Student: The target is an HTH marR-type domain-containing protein from Acidihalobacter aeolianus, possibly just one domain of it: MRLTPRQIRALSMLGKNPVSRATLDEHAGCSNSPALIAGLRRMGLALPCTMVPCRDRDGRKTHYGLYRATGDDRRKIAELLGDSE

The starting binder is an antibody Fv, numbered sequentially along each chain: VH: QVQLVQSGAEMKKPGSSVKVSCKASGGTSNNFVIDWVRQAPGQGLEWMGGIGVRYGTTKYAEKFQGRLTITADRATNTAYMELSSLRFEDTAIYYCARPDYGLPVGDIFVYWGQGTLVTVSS VL: DIVMTQSPLSLPVTPGEPASISCRSNQSLLYKNAVNLLNWYLQRPGQSPQVLIYFAEYRLPGVPDRFSGSGSGTDFTLKISRVEAEDVGVYYCMQDLEEPFTFGPGTKVDIK

This is the structural model for those sequences.
């Protein structure tokens, strides 16, 4: 099997919708999202990250990291998840 | 389950002021933003401004600068808007709304109050 | 301010048929060549608005999959693949790229 359980969970989410850095950290369980994403990118995924503007809980302007799958990424994710079963 | 409950309908004369309250409950935190959005009869939605309830950080749409004051009482998780120098065109339903912080959805309005009708007539 | 327009403003529909609503902005809503900061709300008769779609194309949890969003930059579309009676109401697009946040004028969807 090429994929770890963390990689399978991450790819399953990214195949459906954009995923925040915080959400990836929660599912990885150890704030290891940079390493997780780097591993997925080594498999040929782009997974661009955009710092999206928002307001924090205090009403102050901030940005949060958002990963998304490109069209090519979604095709590769479907192949990877199909092969890992 | 977050709930926003607003104060009741108001009948006002031109030139007066109105203050509308929005009490938040059912969340796990007293640290959130409340925005105000109004809707004139038969018209669309108009963002007015907002406040961070904990520290009172405010933003106002420039159109309302000078007439609109947004405040909050963090002890009761209640936000207030006060609109002064009322005109006939200020007749509207005034909504409070806030984002959901558990979803990666940005500055969108997930939770809404029931609305407060403010009628300005002589 | 970013100006939002919608067409049509009134859309009579027959249950079971598709519906399509257009939204246009006077500035690109595509942030950093990545995501469009365009959202869709529904306001059913007598109710507060509810958000359906964010980033132009993604449904919030619980929103039926008959609703889909598309478009980029300045032109956006909301589609309902098979209109149901509970889909009656006014649909608003909204940009959250910059303050003041602005809404389109609304498209009233009603049963003909």

Where does it sit?

Tutor: Against the target's strands between T50 and L66, the R57–D58 loop joining them, and a neighbouring loop around P18. Every structure and outcome here is computed, and none is backed by experiment. Each step is compared with the running best, initially the starting design.

Student: Heavy-chain D107, in CDR-H3, packs against target C54 and R55, forms a salt bridge with R55 and hydrogen-bonds to its backbone. What does D107E do?

Tutor: Predicted affinity hardly moves. Glutamate keeps both polar links to R55 but leaves C54, so the longer acid seems to do much the same job. The swap is dropped.

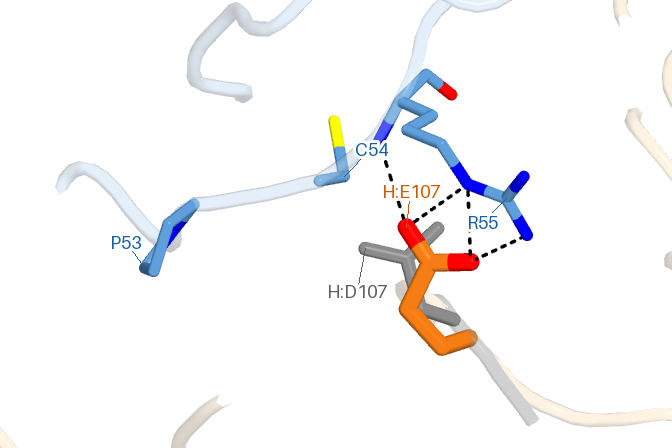
Heavy-chain D107E beside target P53, C54 and R55, with the old side chain gray, the new one orange and the target's residues blue. In every panel, a dashed line is a polar contact in that particular model; only those that persist from model to model count as bonds in the text.

Student: Heavy-chain V105, in the same loop, only grazes target Y64. How about V105M?

Tutor: The design is about as likely to bind, by the model, so valine stays. The new hydrogen bond to Y64 comes from the residue's backbone, which suggests that the longer side chain adds little.

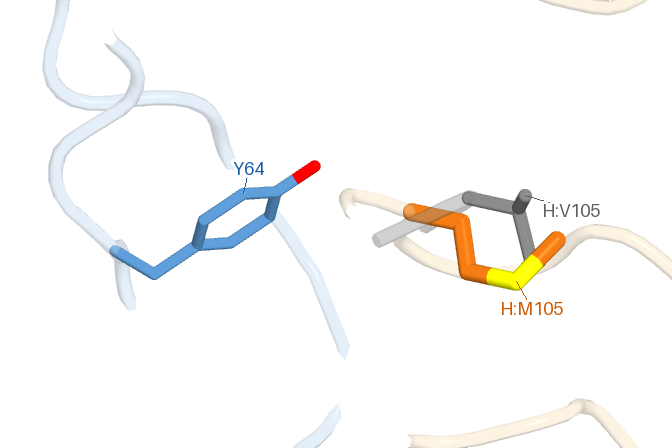
Heavy-chain V105M with target Y64.

Student: In CDR-H2, heavy-chain Y55 rests against target D58. What happens with Y55G?

Tutor: No real change in affinity is expected, and the swap is set aside. Glycine scarcely reaches D58, and heavy-chain N31 loses its hydrogen bond to that residue, while heavy-chain P104 gains contact with target P18. The ring appears dispensable.

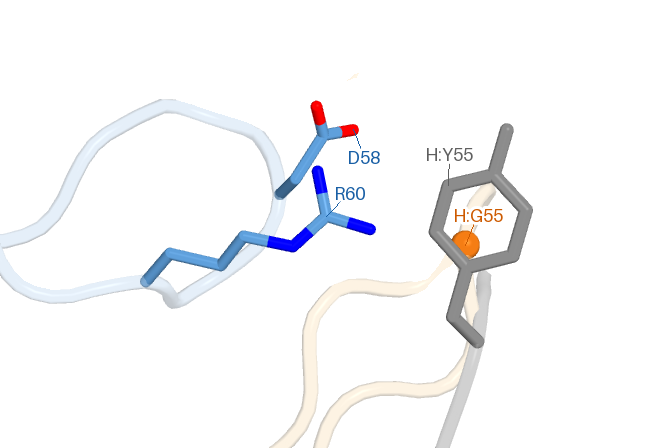
Heavy-chain Y55G near target D58 and R60.

Student: Light-chain F55, in CDR-L2, lies against target P18 and L66. And F55A?

Tutor: That is expected to reduce affinity sharply, so phenylalanine stays. The model cannot place the variant reliably, leaving no contacts to inspect. A methyl group is probably too small to cover the nonpolar surface that the ring spans.

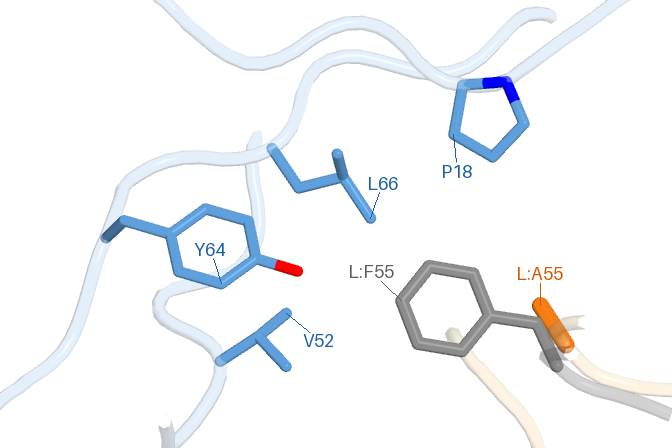
Light-chain F55A with target P18, V52, Y64 and L66.

Student: Light-chain V35, in CDR-L1, brushes target V52, L66 and R68. What comes of V35P?

Tutor: Expected affinity stays level, and the swap is not kept. Proline settles against L66 and R68, but light-chain Y31 loses its packing on target T50 and its hydrogen bond to the backbone of target M51. Gains and losses may cancel.

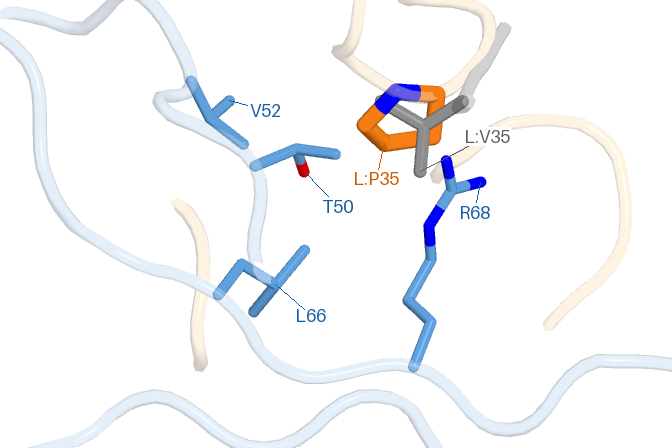
Light-chain V35P among target T50, V52, L66 and R68.

Student: Light-chain Y58, in CDR-L2, covers target N17 and P18. What about Y58L?

Tutor: By the model, this design is less likely to bind, and it is discarded. Its placement is uncertain, so I can only infer a cause: aromatic rings stack well on proline, and branched leucine offers no such flat face.

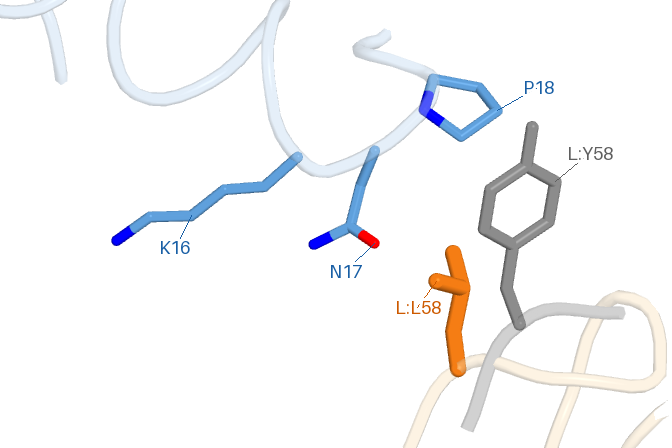
Light-chain Y58L beside target K16, N17 and P18.

Student: Heavy-chain Y101, in CDR-H3, leans on target R57. How does Y101S fare?

Tutor: It is expected to reduce affinity, so tyrosine remains. No dependable pose emerges. Serine keeps a hydroxyl but lacks the ring, which plausibly gives arginine a broad surface to lie along.

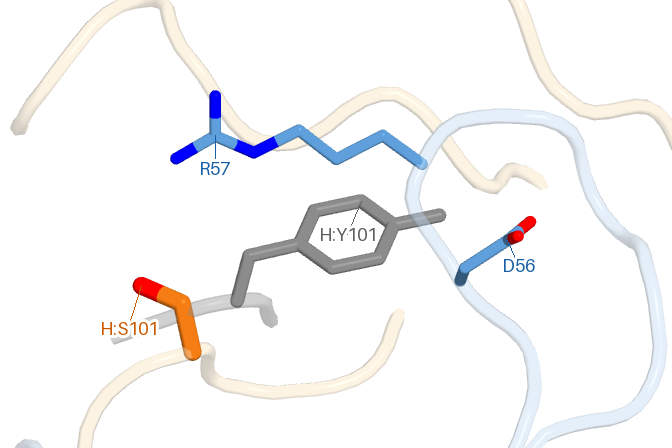
Heavy-chain Y101S near target D56 and R57.

Student: Back at light-chain Y58, over target N17 and P18, what does Y58M give?

Tutor: A design less likely to bind, by the model, and it too is dropped. Again the pose is unresolved. With both leucine and flexible methionine falling short, hydrophobicity alone seems insufficient; tyrosine's ring, its hydroxyl or both may matter.

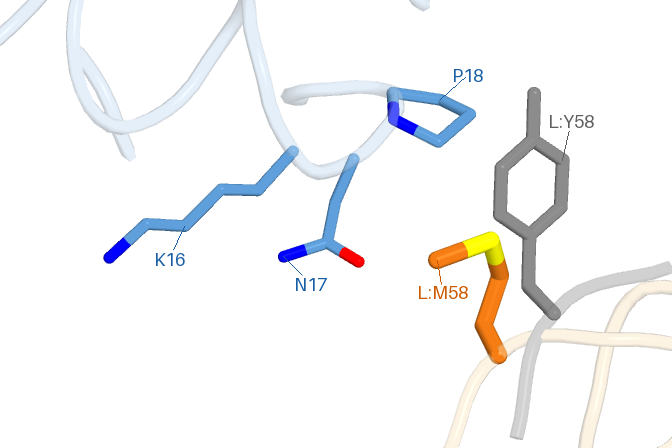
Light-chain Y58M beside target K16, N17 and P18.

Student: Heavy-chain G106, in CDR-H3, makes only glancing contact with target C54 and Y64. What about G106L?

Tutor: This swap is expected to enhance affinity, and it enters the running best. Leucine packs against both C54 and Y64, probably filling space that glycine leaves empty and burying nonpolar surface.

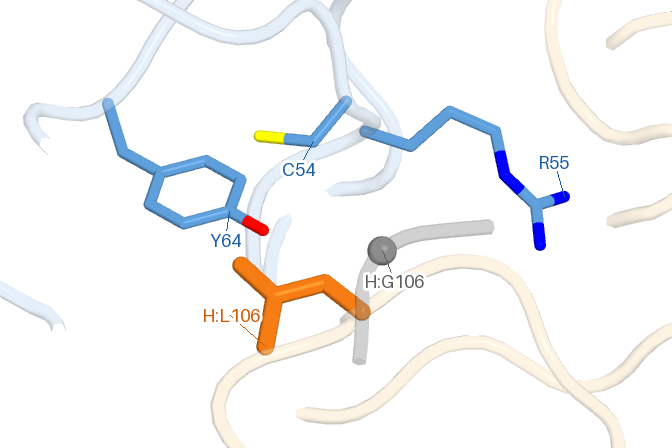
Heavy-chain G106L with target C54, R55 and Y64.

Student: Light-chain F101, in CDR-L3, sits against target R55. Does F101Y change anything?

Tutor: Predicted affinity is much the same, so the running best stands. Tyrosine only skims R55, while heavy-chain K59 picks up contact with target K61. The added hydroxyl finds no evident partner on the target.

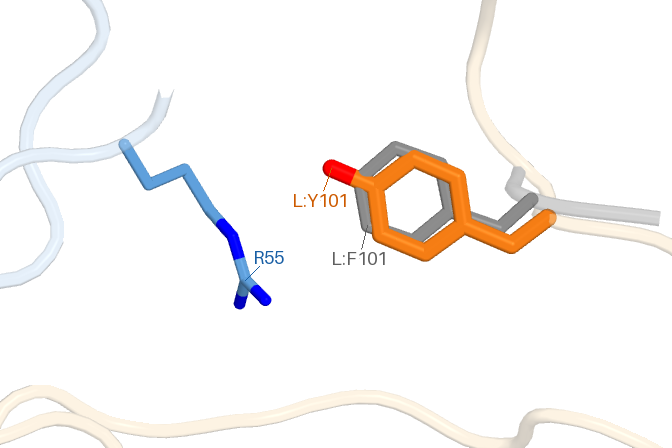
Light-chain F101Y with target R55.

Student: Heavy-chain Y55 still rests on target D58. What does Y55K do?

Tutor: The model makes this design more likely to bind, so the running best now carries Y55K alongside G106L. Lysine still packs on D58, and neighbouring heavy-chain R54 forms a salt bridge with it, though heavy-chain T57 loses its hydrogen bond to the D58 backbone. Since glycine makes no difference here, the benefit probably comes from positive charge near the acid rather than from removing the ring.

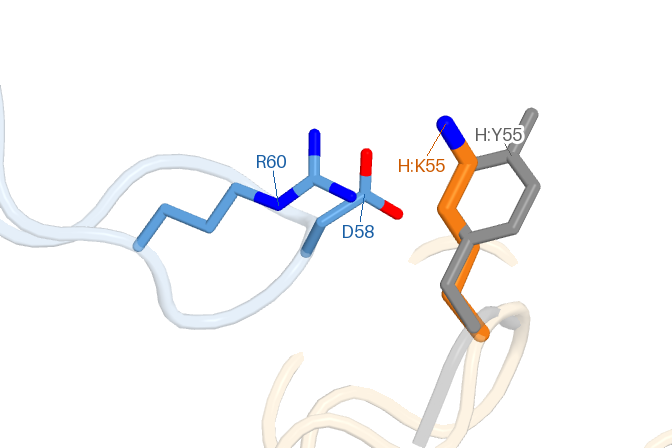
Heavy-chain Y55K near target D58 and R60.

Student: Heavy-chain K59, also in CDR-H2, lightly touches target G59 and K61. And K59R?

Tutor: Affinity is expected to hold steady, and lysine stays. Arginine packs against target R55 and K61, and heavy-chain T57 regains its hydrogen bond. But the swap puts positive charge close to K61, and repulsion may offset the extra contact.

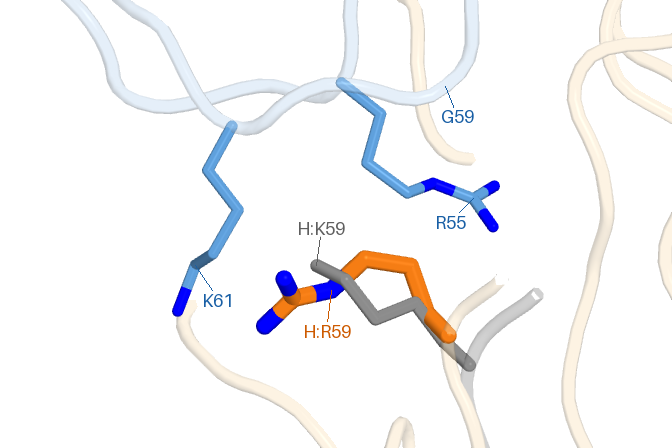
Heavy-chain K59R with target R55, G59 and K61.

Student: Light-chain L37, in CDR-L1, meets target P53. How about L37F?

Tutor: It is neither more nor less likely to bind, by the model, and is not carried forward. The ring also packs on P53, but light-chain Y31 loses its hydrogen bond to target M51 and light-chain F55 comes off target P18. Extra bulk may simply nudge the neighbours aside.

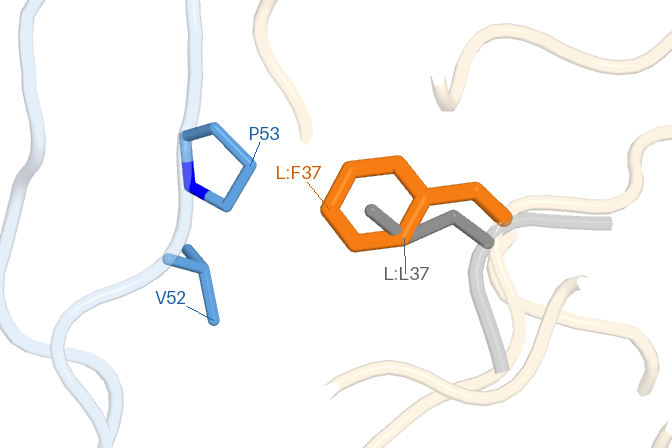
Light-chain L37F beside target V52 and P53.

Student: Heavy-chain D107 has its salt bridge and hydrogen bond to target R55, plus packing on target C54 and R55. What happens with D107L?

Tutor: It is expected to enhance affinity and joins the running best. Leucine itself makes no lasting contact with the target, but its CDR-H3 neighbours shift. Heavy-chain L103 hydrogen-bonds through its backbone to target T23, and heavy-chain P104 trades target P18 and Y64 for V19. In CDR-H1, heavy-chain V33 meets target R57.

Student: How can giving up a salt bridge help?

Tutor: The contacts don't settle that. Either acid at this position may tie the loop to target R55, whereas leucine may let it sit better elsewhere. Heavy-chain D35 still supplies R55 with a negative partner.

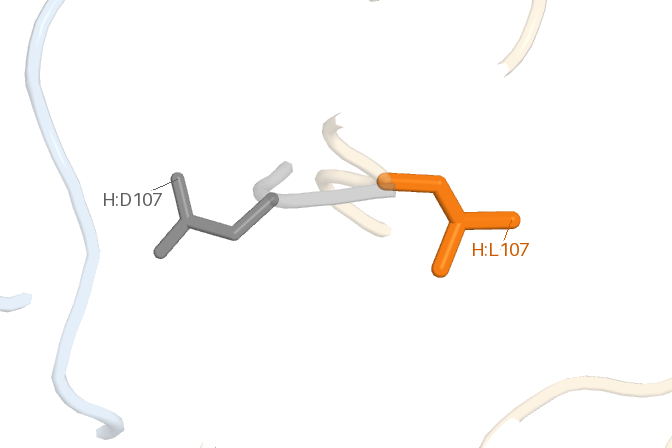
Heavy-chain D107L, with the old binder laid onto the new pose and no target residue close enough to draw.

Student: Heavy-chain S29, in CDR-H1, just brushes target R57. What about S29G?

Tutor: The predicted chance of binding is essentially unchanged, so serine stays. Glycine has no consistent contact with the target, suggesting that this fringe position contributes little.

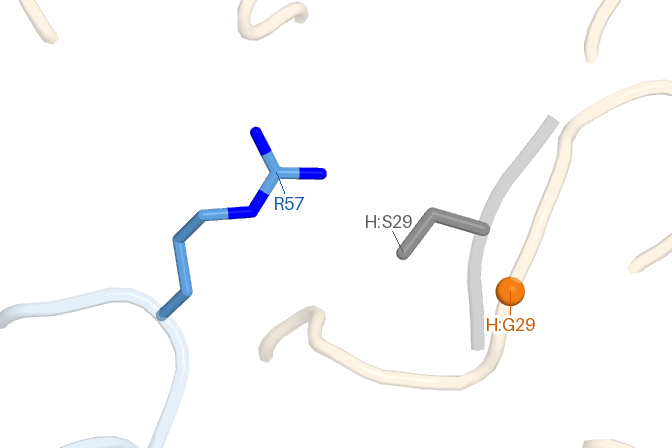
Heavy-chain S29G near target R57.

Student: Light-chain N33, in CDR-L1, is only just in reach of target R68. And N33H?

Tutor: Expected affinity is similar, and the swap is left out. Histidine's contact with R68 is equally faint, so neither side chain seems placed to do much.

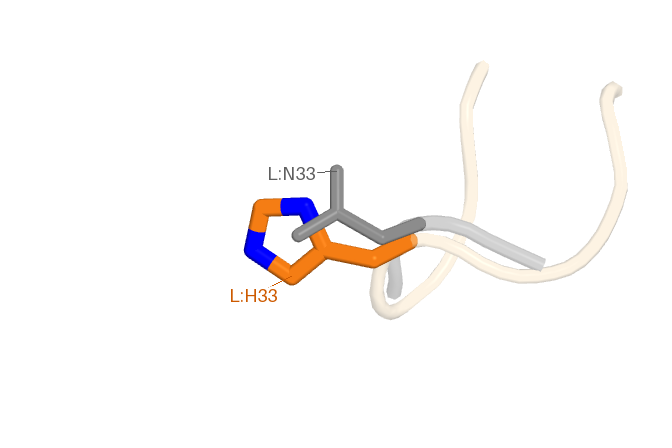
Light-chain N33H, with no target residue close enough to draw.

Student: Returning to light-chain F55, against target P18 and L66, what does F55Y do?

Tutor: By the model, binding is about equally likely, so phenylalanine remains. Tyrosine keeps L66 and hydrogen-bonds to target Y64, but gives up P18, and light-chain V35 comes off L66. Taken with the alanine result, this suggests that the ring matters and the hydroxyl is optional.

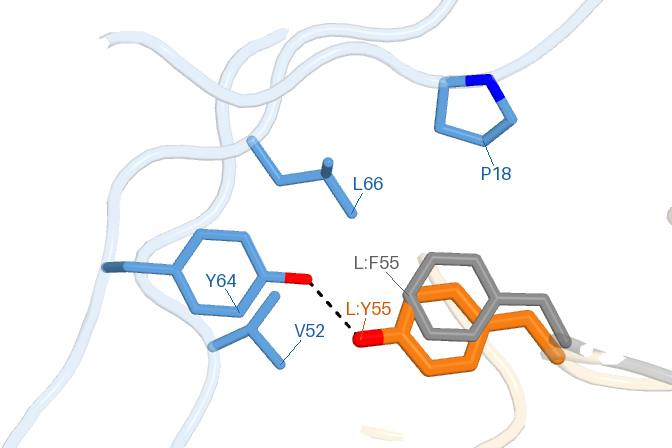
Light-chain F55Y with target P18, V52, Y64 and L66.

Student: Which design comes out best overall?

Tutor: The one with heavy-chain Y55K, G106L and D107L, and an unchanged light chain: VH: QVQLVQSGAEMKKPGSSVKVSCKASGGTSNNFVIDWVRQAPGQGLEWMGGIGVRKGTTKYAEKFQGRLTITADRATNTAYMELSSLRFEDTAIYYCARPDYGLPVLLIFVYWGQGTLVTVSS VL: DIVMTQSPLSLPVTPGEPASISCRSNQSLLYKNAVNLLNWYLQRPGQSPQVLIYFAEYRLPGVPDRFSGSGSGTDFTLKISRVEAEDVGVYYCMQDLEEPFTFGPGTKVDIK

By the model, it is far more likely to bind than the starting design, and its interface is confidently predicted. In this complex, heavy-chain R54 and K55 both form salt bridges with target D58, although K55 also lies near the like-charged target R60.

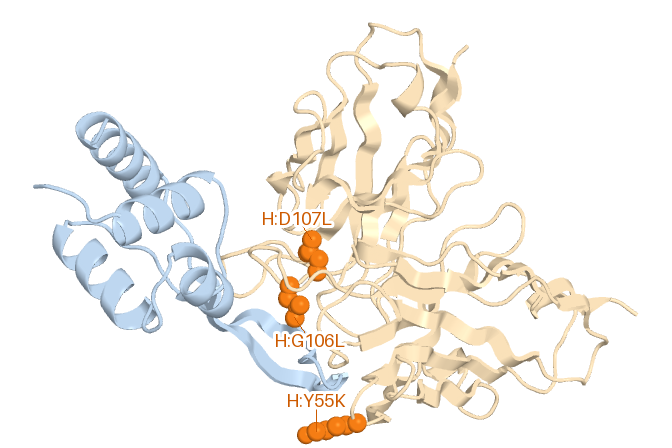
The whole final complex, with the target pale blue, the binder pale orange and the side chains that differ from the start as orange spheres.

Student: So what does this target want from a binder?

Tutor: The predictions favor aromatic rings at light-chain 55, against target P18 and L66, at light-chain 58, over target N17 and P18, and at heavy-chain 101, along target R57. They favor a hydrophobic side chain such as leucine at heavy-chain 106, between target C54 and Y64, and positive charge at heavy-chain 55, facing target D58. At heavy-chain 107 they prefer leucine to an acid, apparently for its effect on the loop.

The modelled interface also rests on heavy-chain D35 pairing with target R55, the CDR-H3 backbone meeting target S20 and T23, and light-chain Y31 lying along target T50 to P53, though no swap tests those bonds or that ring directly.

Above all, the predictions argue against replacing those key rings with small or aliphatic side chains. They offer little reward for swaps at the fringe, or for new contacts that displace existing ones or bring like charges together.